The binder covered a largely helical face of the DUF5659 domain-containing protein from Pseudomonadota. This surface combined a nonpolar patch and a loop with exposed backbone groups, bordered by polar and charged side chains.

Target sequence: MKQNICTSDIVLAATLKVQGFQLDRIEKQGNRGIFHFPDVPRSTIQDFDLGKCLVEPAEFNNAIKALTTATRRII

Starting binder: SSPPRRVNAKLLSRIFNRVTDVDEDDDVSEEDIEKVEKRMDEIVEELRKNNDPKKLRKLIEKLNDLIDEIEERVKKKKQ

Folding the sequences together gives this model.
């Protein structure tokens, strides 16, 4: 089962980005970014919550930087 | 060439836990953000190449010391 994910957890967002899921948009709520990813399998979220996701550190770091930079640019 | 080394995303979360707070604070300068990103790069490089626990611990301390300095500077501006 897939669902649209709306999260302020940048660690989850960076993990999804590294795994190849498409970031649909960033919504700013105060100073916090809300990241929207369509069509994410529920099992992917469960694996993340259970600490089962492995990522390449440089790809993850780049994803964090991309997400924080994009969020800061939203007025 | 060997496949890139992969690590647990939750481990990276714990290492970078305070970075998001810094990024969300409007009172933090772009210069300070760049310094934080440089420390993150150093940690990532260590994780990718050697993954030496003692050096990694020192690099994490260096990141946290920088964040402490930034937070203190921001706190003084608000007083």
């Amino acid at each position: 089962m897939k669902q649209n994910i709306c999260t302020s957890d940048i660690v989850l967002a960076a993990t999804l980005k590294v795994q190849g899921f498409q970031l649909d948009r960033i919504e700013k709520q105060g100073n916090r970014g809300i990241f929207h990813f369509p069509d994410v399998p529920r099992s992917t979220i469960q694996d993340f919550d259970l600490g089962k996701c492995l990522v390449e550190p440089a790809e993850f770091n780049n994803a964090i930087k991309a997400l924080t930079t994009a969020t800061r640019r939203i007025i | 060439s060997s496949p890139p080394r992969r690590v647990n995303a939750k481990l990276l979360s714990r290492i970078f836990n305070r970075v998001t707070d810094v990024d969300e604070d409007d009172d933090v300068s772009e210069e300070d953000i760049e310094k934080v990103e440089k420390r993150m790069d150093e940690i990532v490089e260590e994780l990718r190449k050697n993954n030496d626990p003692k050096k990694l611990r020192k690099l994490i301390e260096k990141l946290n010391d920088l964040i402490d300095e930034i937070e203190e500077r921001v706190k003084k501006k608000k007083q």

All structures and outcomes here were computed, and no affinity was measured. In the starting model, the binder's N-terminal loop ran along target residues Gly51 to Glu56. Its first helix reached from target Phe48 and Val11 to Asn31 and Arg72, and its second lay against target Pro57 to Lys65. Each mutant was built on the running best and compared with it, and all swaps were in the binder.

## Mutant 1

With p.Ala9Pro/p.Met40Lys, predicted affinity was higher. In the first helix, Ala9 had made a backbone hydrogen bond to target Cys53. Proline cannot donate that bond, but it packed against target Val55 and Phe60. In the second helix, Lys40 exchanged methionine's packing on target Asn61 and Ile64 for a hydrogen bond to Asn61, while binder Phe16 gained contact with target Phe60 and Ile64. A better nonpolar fit may have contributed, although neither swap was isolated. Both were carried forward.

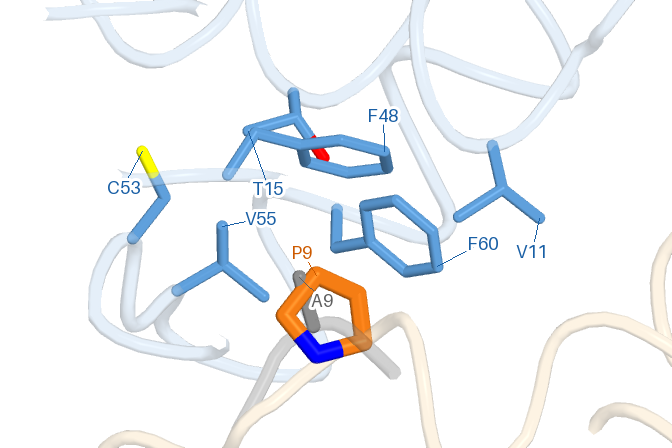
The p.Ala9Pro swap near target Val55 and Phe60, with the old side chain gray, the new one orange and target residues blue. Each close-up shows one of several predicted models, with close polar atoms joined by dashes; the discussion ignores those that don't recur across predictions.

## Mutant 2

Predicted affinity fell sharply with p.Pro9Lys/p.Leu47Gln, and both swaps were discarded. The mutant could not be placed reliably on the target, so its contacts were unknown. Pro9 had rested on target Val55 and Phe60, and Leu47 on target Pro57. Charged or polar replacements probably suited these nonpolar surfaces poorly.

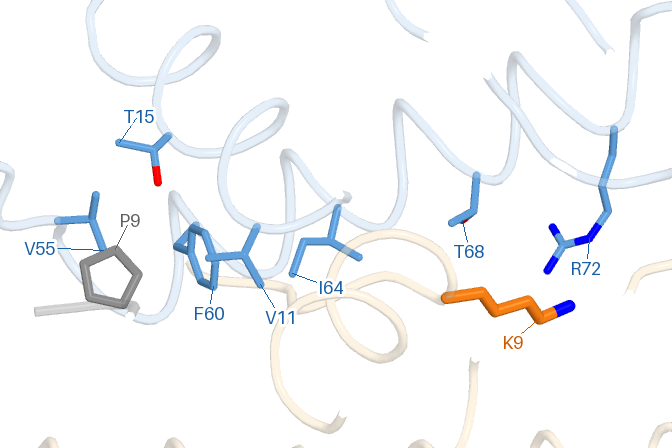
The p.Pro9Lys swap, laid onto the earlier design's pose, near target Val55 and Phe60.

## Mutant 3

Predicted affinity was essentially unchanged by p.Val7Ala/p.Glu24Leu/p.Ser29Glu, so the running best stood. Ala7 kept the backbone hydrogen bond to target Val55 but lost valine's packing on target Pro57. Leu24 lost a backbone hydrogen bond to target Asn31 while adding packing on target Thr68, Thr71 and Arg72. Position 29 made no lasting contact. Gains and losses may have cancelled.

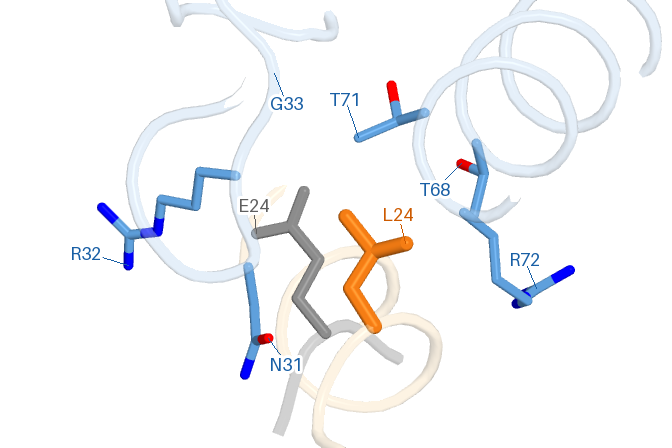
The p.Glu24Leu swap beside target Asn31, Thr68, Thr71 and Arg72.

## Mutant 4

The predicted effect of p.Asp23Asn/p.Glu24Lys/p.Glu37Ala was negative, and none was kept. Asn23 only grazed the target, Lys24 lost the backbone hydrogen bond to target Asn31, and Ala37 gave up a faint contact with target Lys65. Binder Lys40 also came close to that like-charged lysine. Removing acidic groups plausibly worsened the match to a region bearing target Arg32, Lys65 and Arg72.

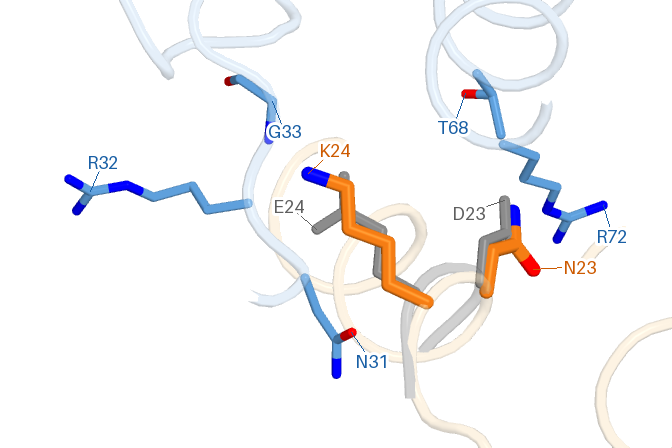
The p.Glu24Lys and p.Asp23Asn swaps near target Asn31, Arg32, Thr68 and Arg72.

## Mutant 5

The p.Arg39Met/p.Leu47Ala/p.Ile67Val mutant had lower predicted affinity and was dropped. Ala47 still packed on target Pro57, and positions 39 and 67 lay off the interface. Binder Arg48 lost its salt bridge to target Glu56 and its packing on target Ala58. The swaps may have shifted the second helix, but the contacts did not single out a cause.

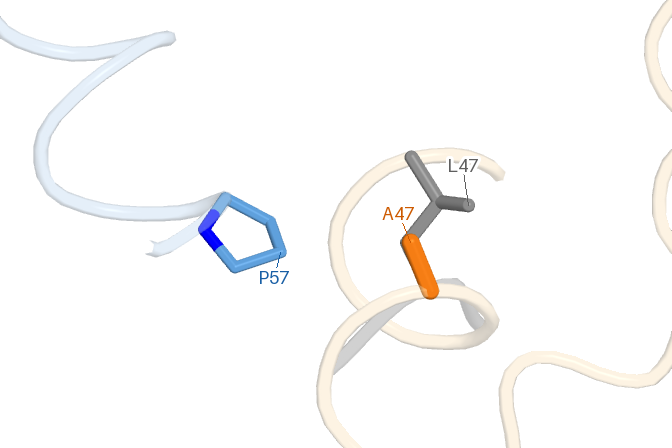
The p.Leu47Ala swap against target Pro57.

## Mutant 6

A large decrease in predicted affinity followed p.Arg6Met/p.Glu24Pro/p.Asp41Asn, which was rejected. Met6 lost arginine's hydrogen bond to the backbone of target Leu54 but packed along target Leu54 to Glu56. Pro24 lost contact with target Asn31, and Asn41 retained neither aspartate's hydrogen bond to target Asn61 nor its salt bridge to target Lys65. These losses, perhaps with proline distorting the helix, seemed the likelier causes.

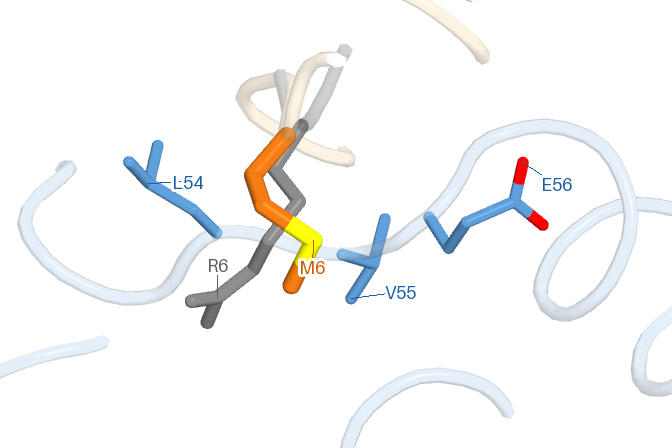
The p.Arg6Met swap beside target Leu54, Val55 and Glu56.

## Mutant 7

On its own, p.Asn8Glu lowered predicted affinity, so Asn8 stayed. Both side chains packed on target Gly51 from the N-terminal loop, and binder Leu12 regained contact with target Phe60. The contacts did not explain the decrease. Added negative charge may have been unwelcome near a target segment containing Asp49 and Glu56.

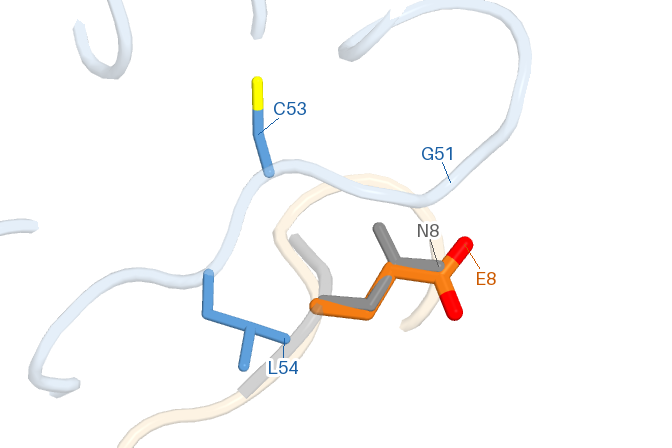
The p.Asn8Glu swap near target Gly51, Cys53 and Leu54.

## Mutant 8

For p.Ser13Thr/p.Leu47Tyr, the predicted effect was negative, leaving the running best in place. Ser13 had packed on target Val11, whereas Thr13 only brushed that residue and target Asp9. Tyr47 stayed on target Pro57 without finding new partners. Either larger side chain could have fitted less well.

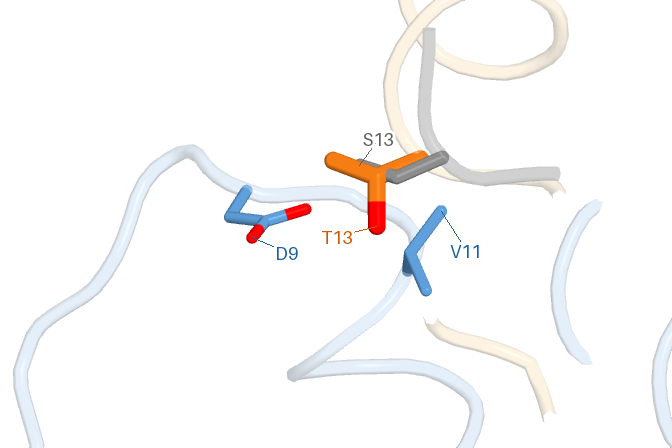
The p.Ser13Thr swap near target Asp9 and Val11.

## Mutant 9

Predicted affinity increased with p.Arg6Leu, which became the running best. Leucine gave up the hydrogen bond to the backbone of target Leu54, kept the packing on target Leu54 and Val55, and extended it to Glu56. The gain came even though binder Arg48 lost its contacts, including the salt bridge to target Glu56. This single swap suggested that compact nonpolar packing served the loop better than a flexible, charged hydrogen-bond donor.

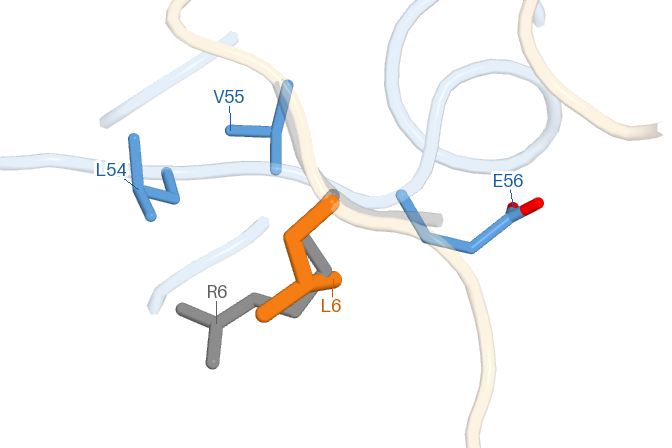
The p.Arg6Leu swap against target Leu54, Val55 and Glu56.

## Mutant 10

Predicted affinity was much lower for p.Asn8Glu/p.Val44Ala, and neither swap was retained. Glu8 again sat on target Gly51. In the second helix, Ala44 kept contact with target Pro57 but no longer reached target Asn61, and binder Phe16 came away from target Phe60 and Ile64. Since Glu8 alone had been less damaging, trimming Val44 probably added a packing defect.

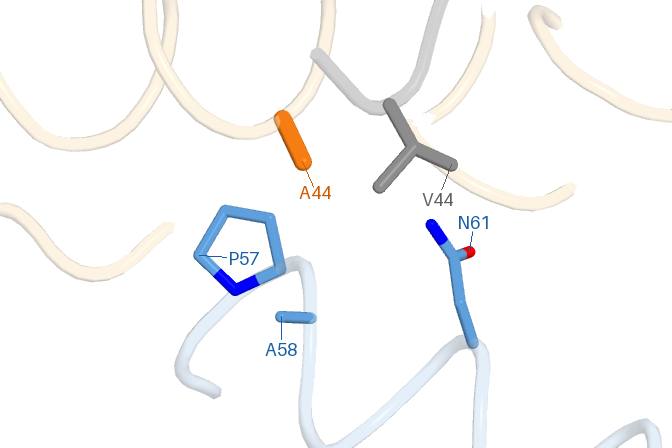
The p.Val44Ala swap near target Pro57, Ala58 and Asn61.

## Mutant 11

The single swap p.Ser13Lys decreased predicted affinity and was set aside. Serine had been making only light contact with target Val11, whereas lysine packed on it and formed a salt bridge to target Asp9. The added contacts thus did not account for the outcome. The cost of fitting and partly desolvating a long, charged side chain may have exceeded their benefit.

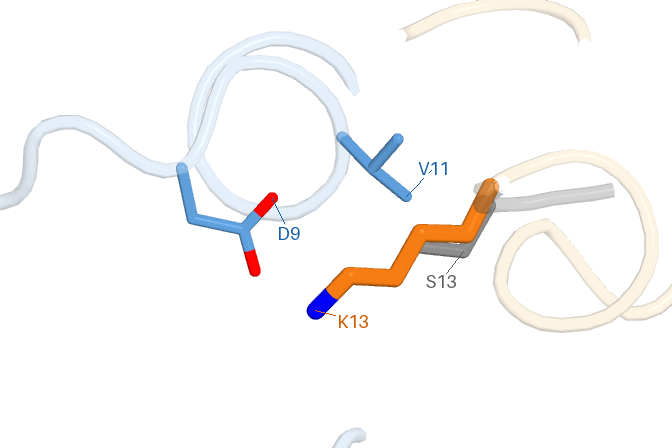
The p.Ser13Lys swap beside target Asp9 and Val11.

## Mutant 12

The predicted effect of p.Pro4Gly/p.Asp21Glu/p.Asp26Glu was neutral, and the running best was retained. Position 4 remained at the fringe of target Glu56. Glu21 lost aspartate's salt bridge to target Arg32, and Glu26 lost the hydrogen bond to target Asn31. These peripheral polar contacts apparently contributed little, perhaps because water competed for them.

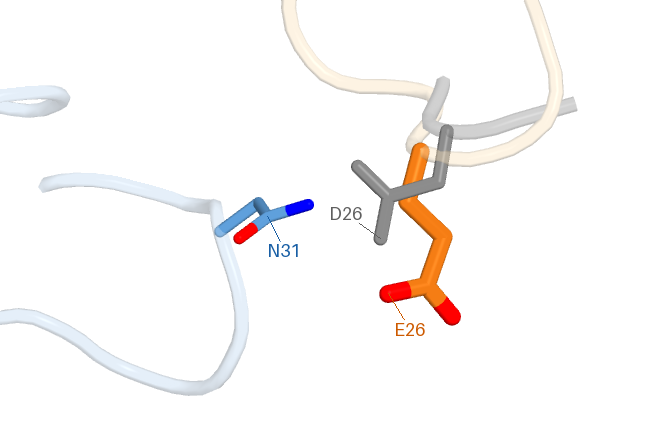
The p.Asp26Glu swap next to target Asn31.

## Mutant 13

With p.Asn8Tyr/p.Lys10Leu, predicted affinity was lower, and the pair was not adopted. Tyr8 packed on target Lys52 and Leu54 instead of Gly51. Leu10 kept contact with target Phe48 but lost target Asp49. Lysine may have suited this spot because its aliphatic stem could meet the ring while its charge complemented the acid, though Tyr8 could equally have been responsible.

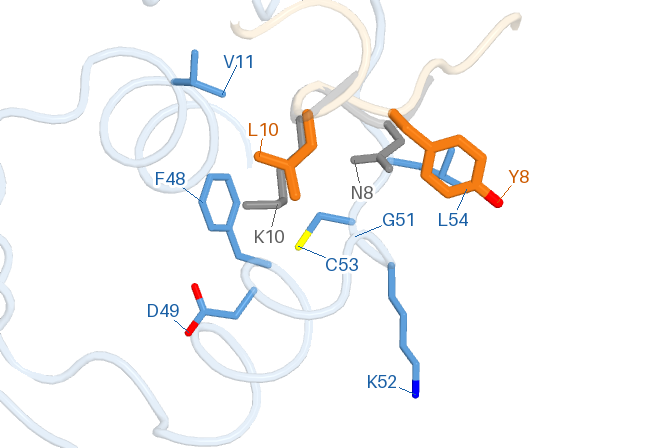
The p.Lys10Leu and p.Asn8Tyr swaps near target Phe48, Asp49, Gly51, Lys52 and Leu54.

## Mutant 14

The predicted effect of p.Leu11Gln/p.Glu24Leu was positive, and both swaps joined the running best. Position 11 had no lasting target contact before or after. Leu24 packed on target Thr68, Thr71 and Arg72, this time preserving the backbone hydrogen bond to target Asn31. Binder Asn17 also gained hydrogen bonds to target Asp9 and the backbone of target Ile10. Leucine plausibly benefited from the threonine methyl groups and the arginine stem, but it was never tested alone.

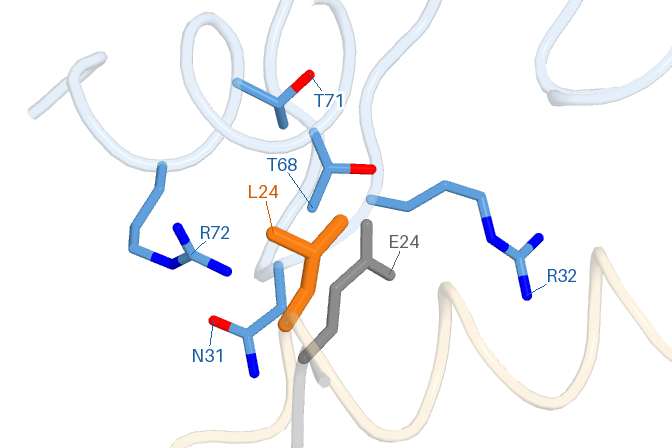
The p.Glu24Leu swap among target Asn31, Thr68, Thr71 and Arg72.

## Mutant 15

Predicted affinity decreased with p.Ser13Lys/p.Ile67Val, so both were left behind. Lys13 again bridged to target Asp9 and packed on target Val11, while Val67 in the third helix stayed clear of the target. Binder Leu24 lost contact with target Arg72, and binder Lys40 lost its hydrogen bond to target Asn61. Accommodating lysine may have disturbed the fit elsewhere.

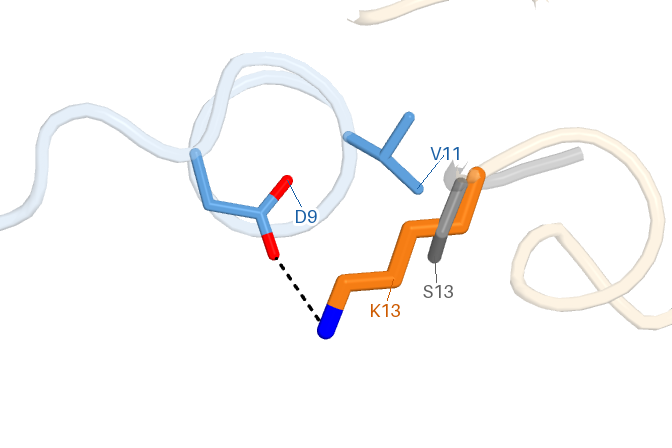
The p.Ser13Lys swap near target Asp9 and Val11.

## Mutant 16

Combining p.Asn8Glu/p.Ser13Lys made predicted affinity far lower, and the running best was kept. Glu8 remained on target Gly51, and Lys13 contacted target Val11 and formed its salt bridge to target Asp9. The contacts showed no obvious defect. Each swap had been unfavorable alone in an earlier background, so their penalties probably accumulated.

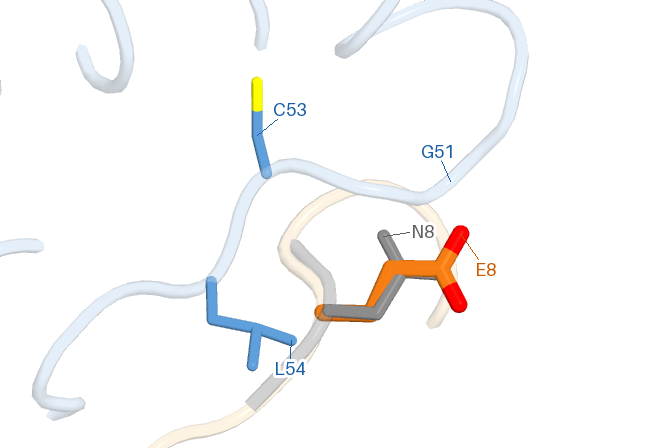
The p.Asn8Glu swap beside target Gly51, Cys53 and Leu54.

## Mutant 17

Predicted affinity was higher with p.Leu12Phe/p.Glu37Lys/p.Leu47Ala, and all were kept. Phe12 only skimmed target Val11 and Phe60, whereas leucine had packed on Phe60. Lys37 left the edge of target Lys65 and approached the like-charged target Arg72, and Ala47 stayed on target Pro57. Binder Asp23 gained a salt bridge to target Arg72, while binder Asp41 lost its bridge to target Lys65. These mixed changes did not explain the gain, and no single swap could be credited.

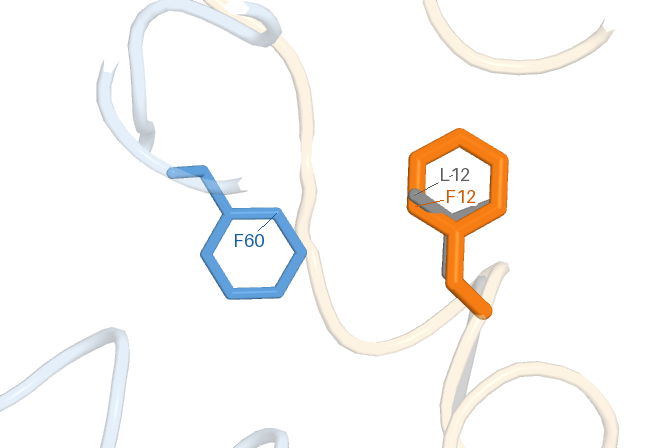
The p.Leu12Phe swap near target Phe60.

## The resulting design

Mutant 17 was the best design overall, with a confidently modelled interface and much higher predicted affinity than the starting binder.

Final binder: SSPPRLVNPKQFSRIFNRVTDVDLDDDVSEEDIEKVKKRKDEIVEEARKNNDPKKLRKLIEKLNDLIDEIEERVKKKKQ

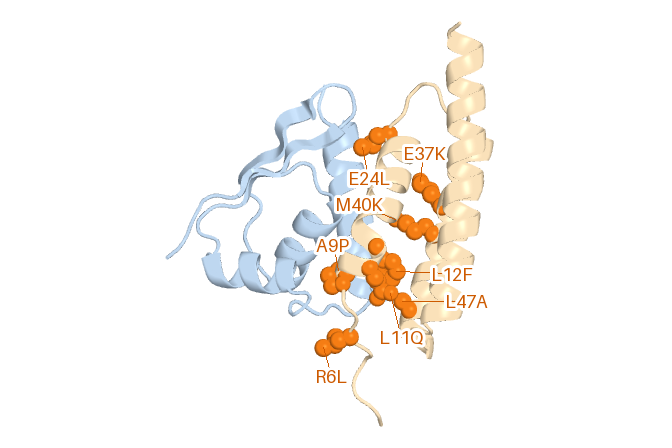
The whole final complex, with the target pale blue, the binder pale orange and side chains that differ from the start as orange spheres.

The predictions favored a nonpolar center. Binder Leu6 lay along target Leu54 to Glu56, Val7 paired its backbone with target Val55, and Pro9 and Phe16 covered target Phe60. Val44 packed on target Pro57 and Asn61, while alanine sufficed at binder position 47. Further along, the models favored leucine at binder position 24, against target Thr68, Thr71 and Arg72.

Polar binder residues surrounded this center: Lys10 by target Asp49, Asn17 by target Asp9, Asp23 by target Arg72 and Lys40 by target Asn61. Single swaps supported keeping Asn8 over glutamate and the small Ser13 over lysine, despite the salt bridge that lysine offered. With less certainty, because the swaps came in groups, the predictions argued against charged or polar residues at binder positions 9 and 47, proline at 24, a smaller residue at 44, and loss of the acidic groups at 23 and 41.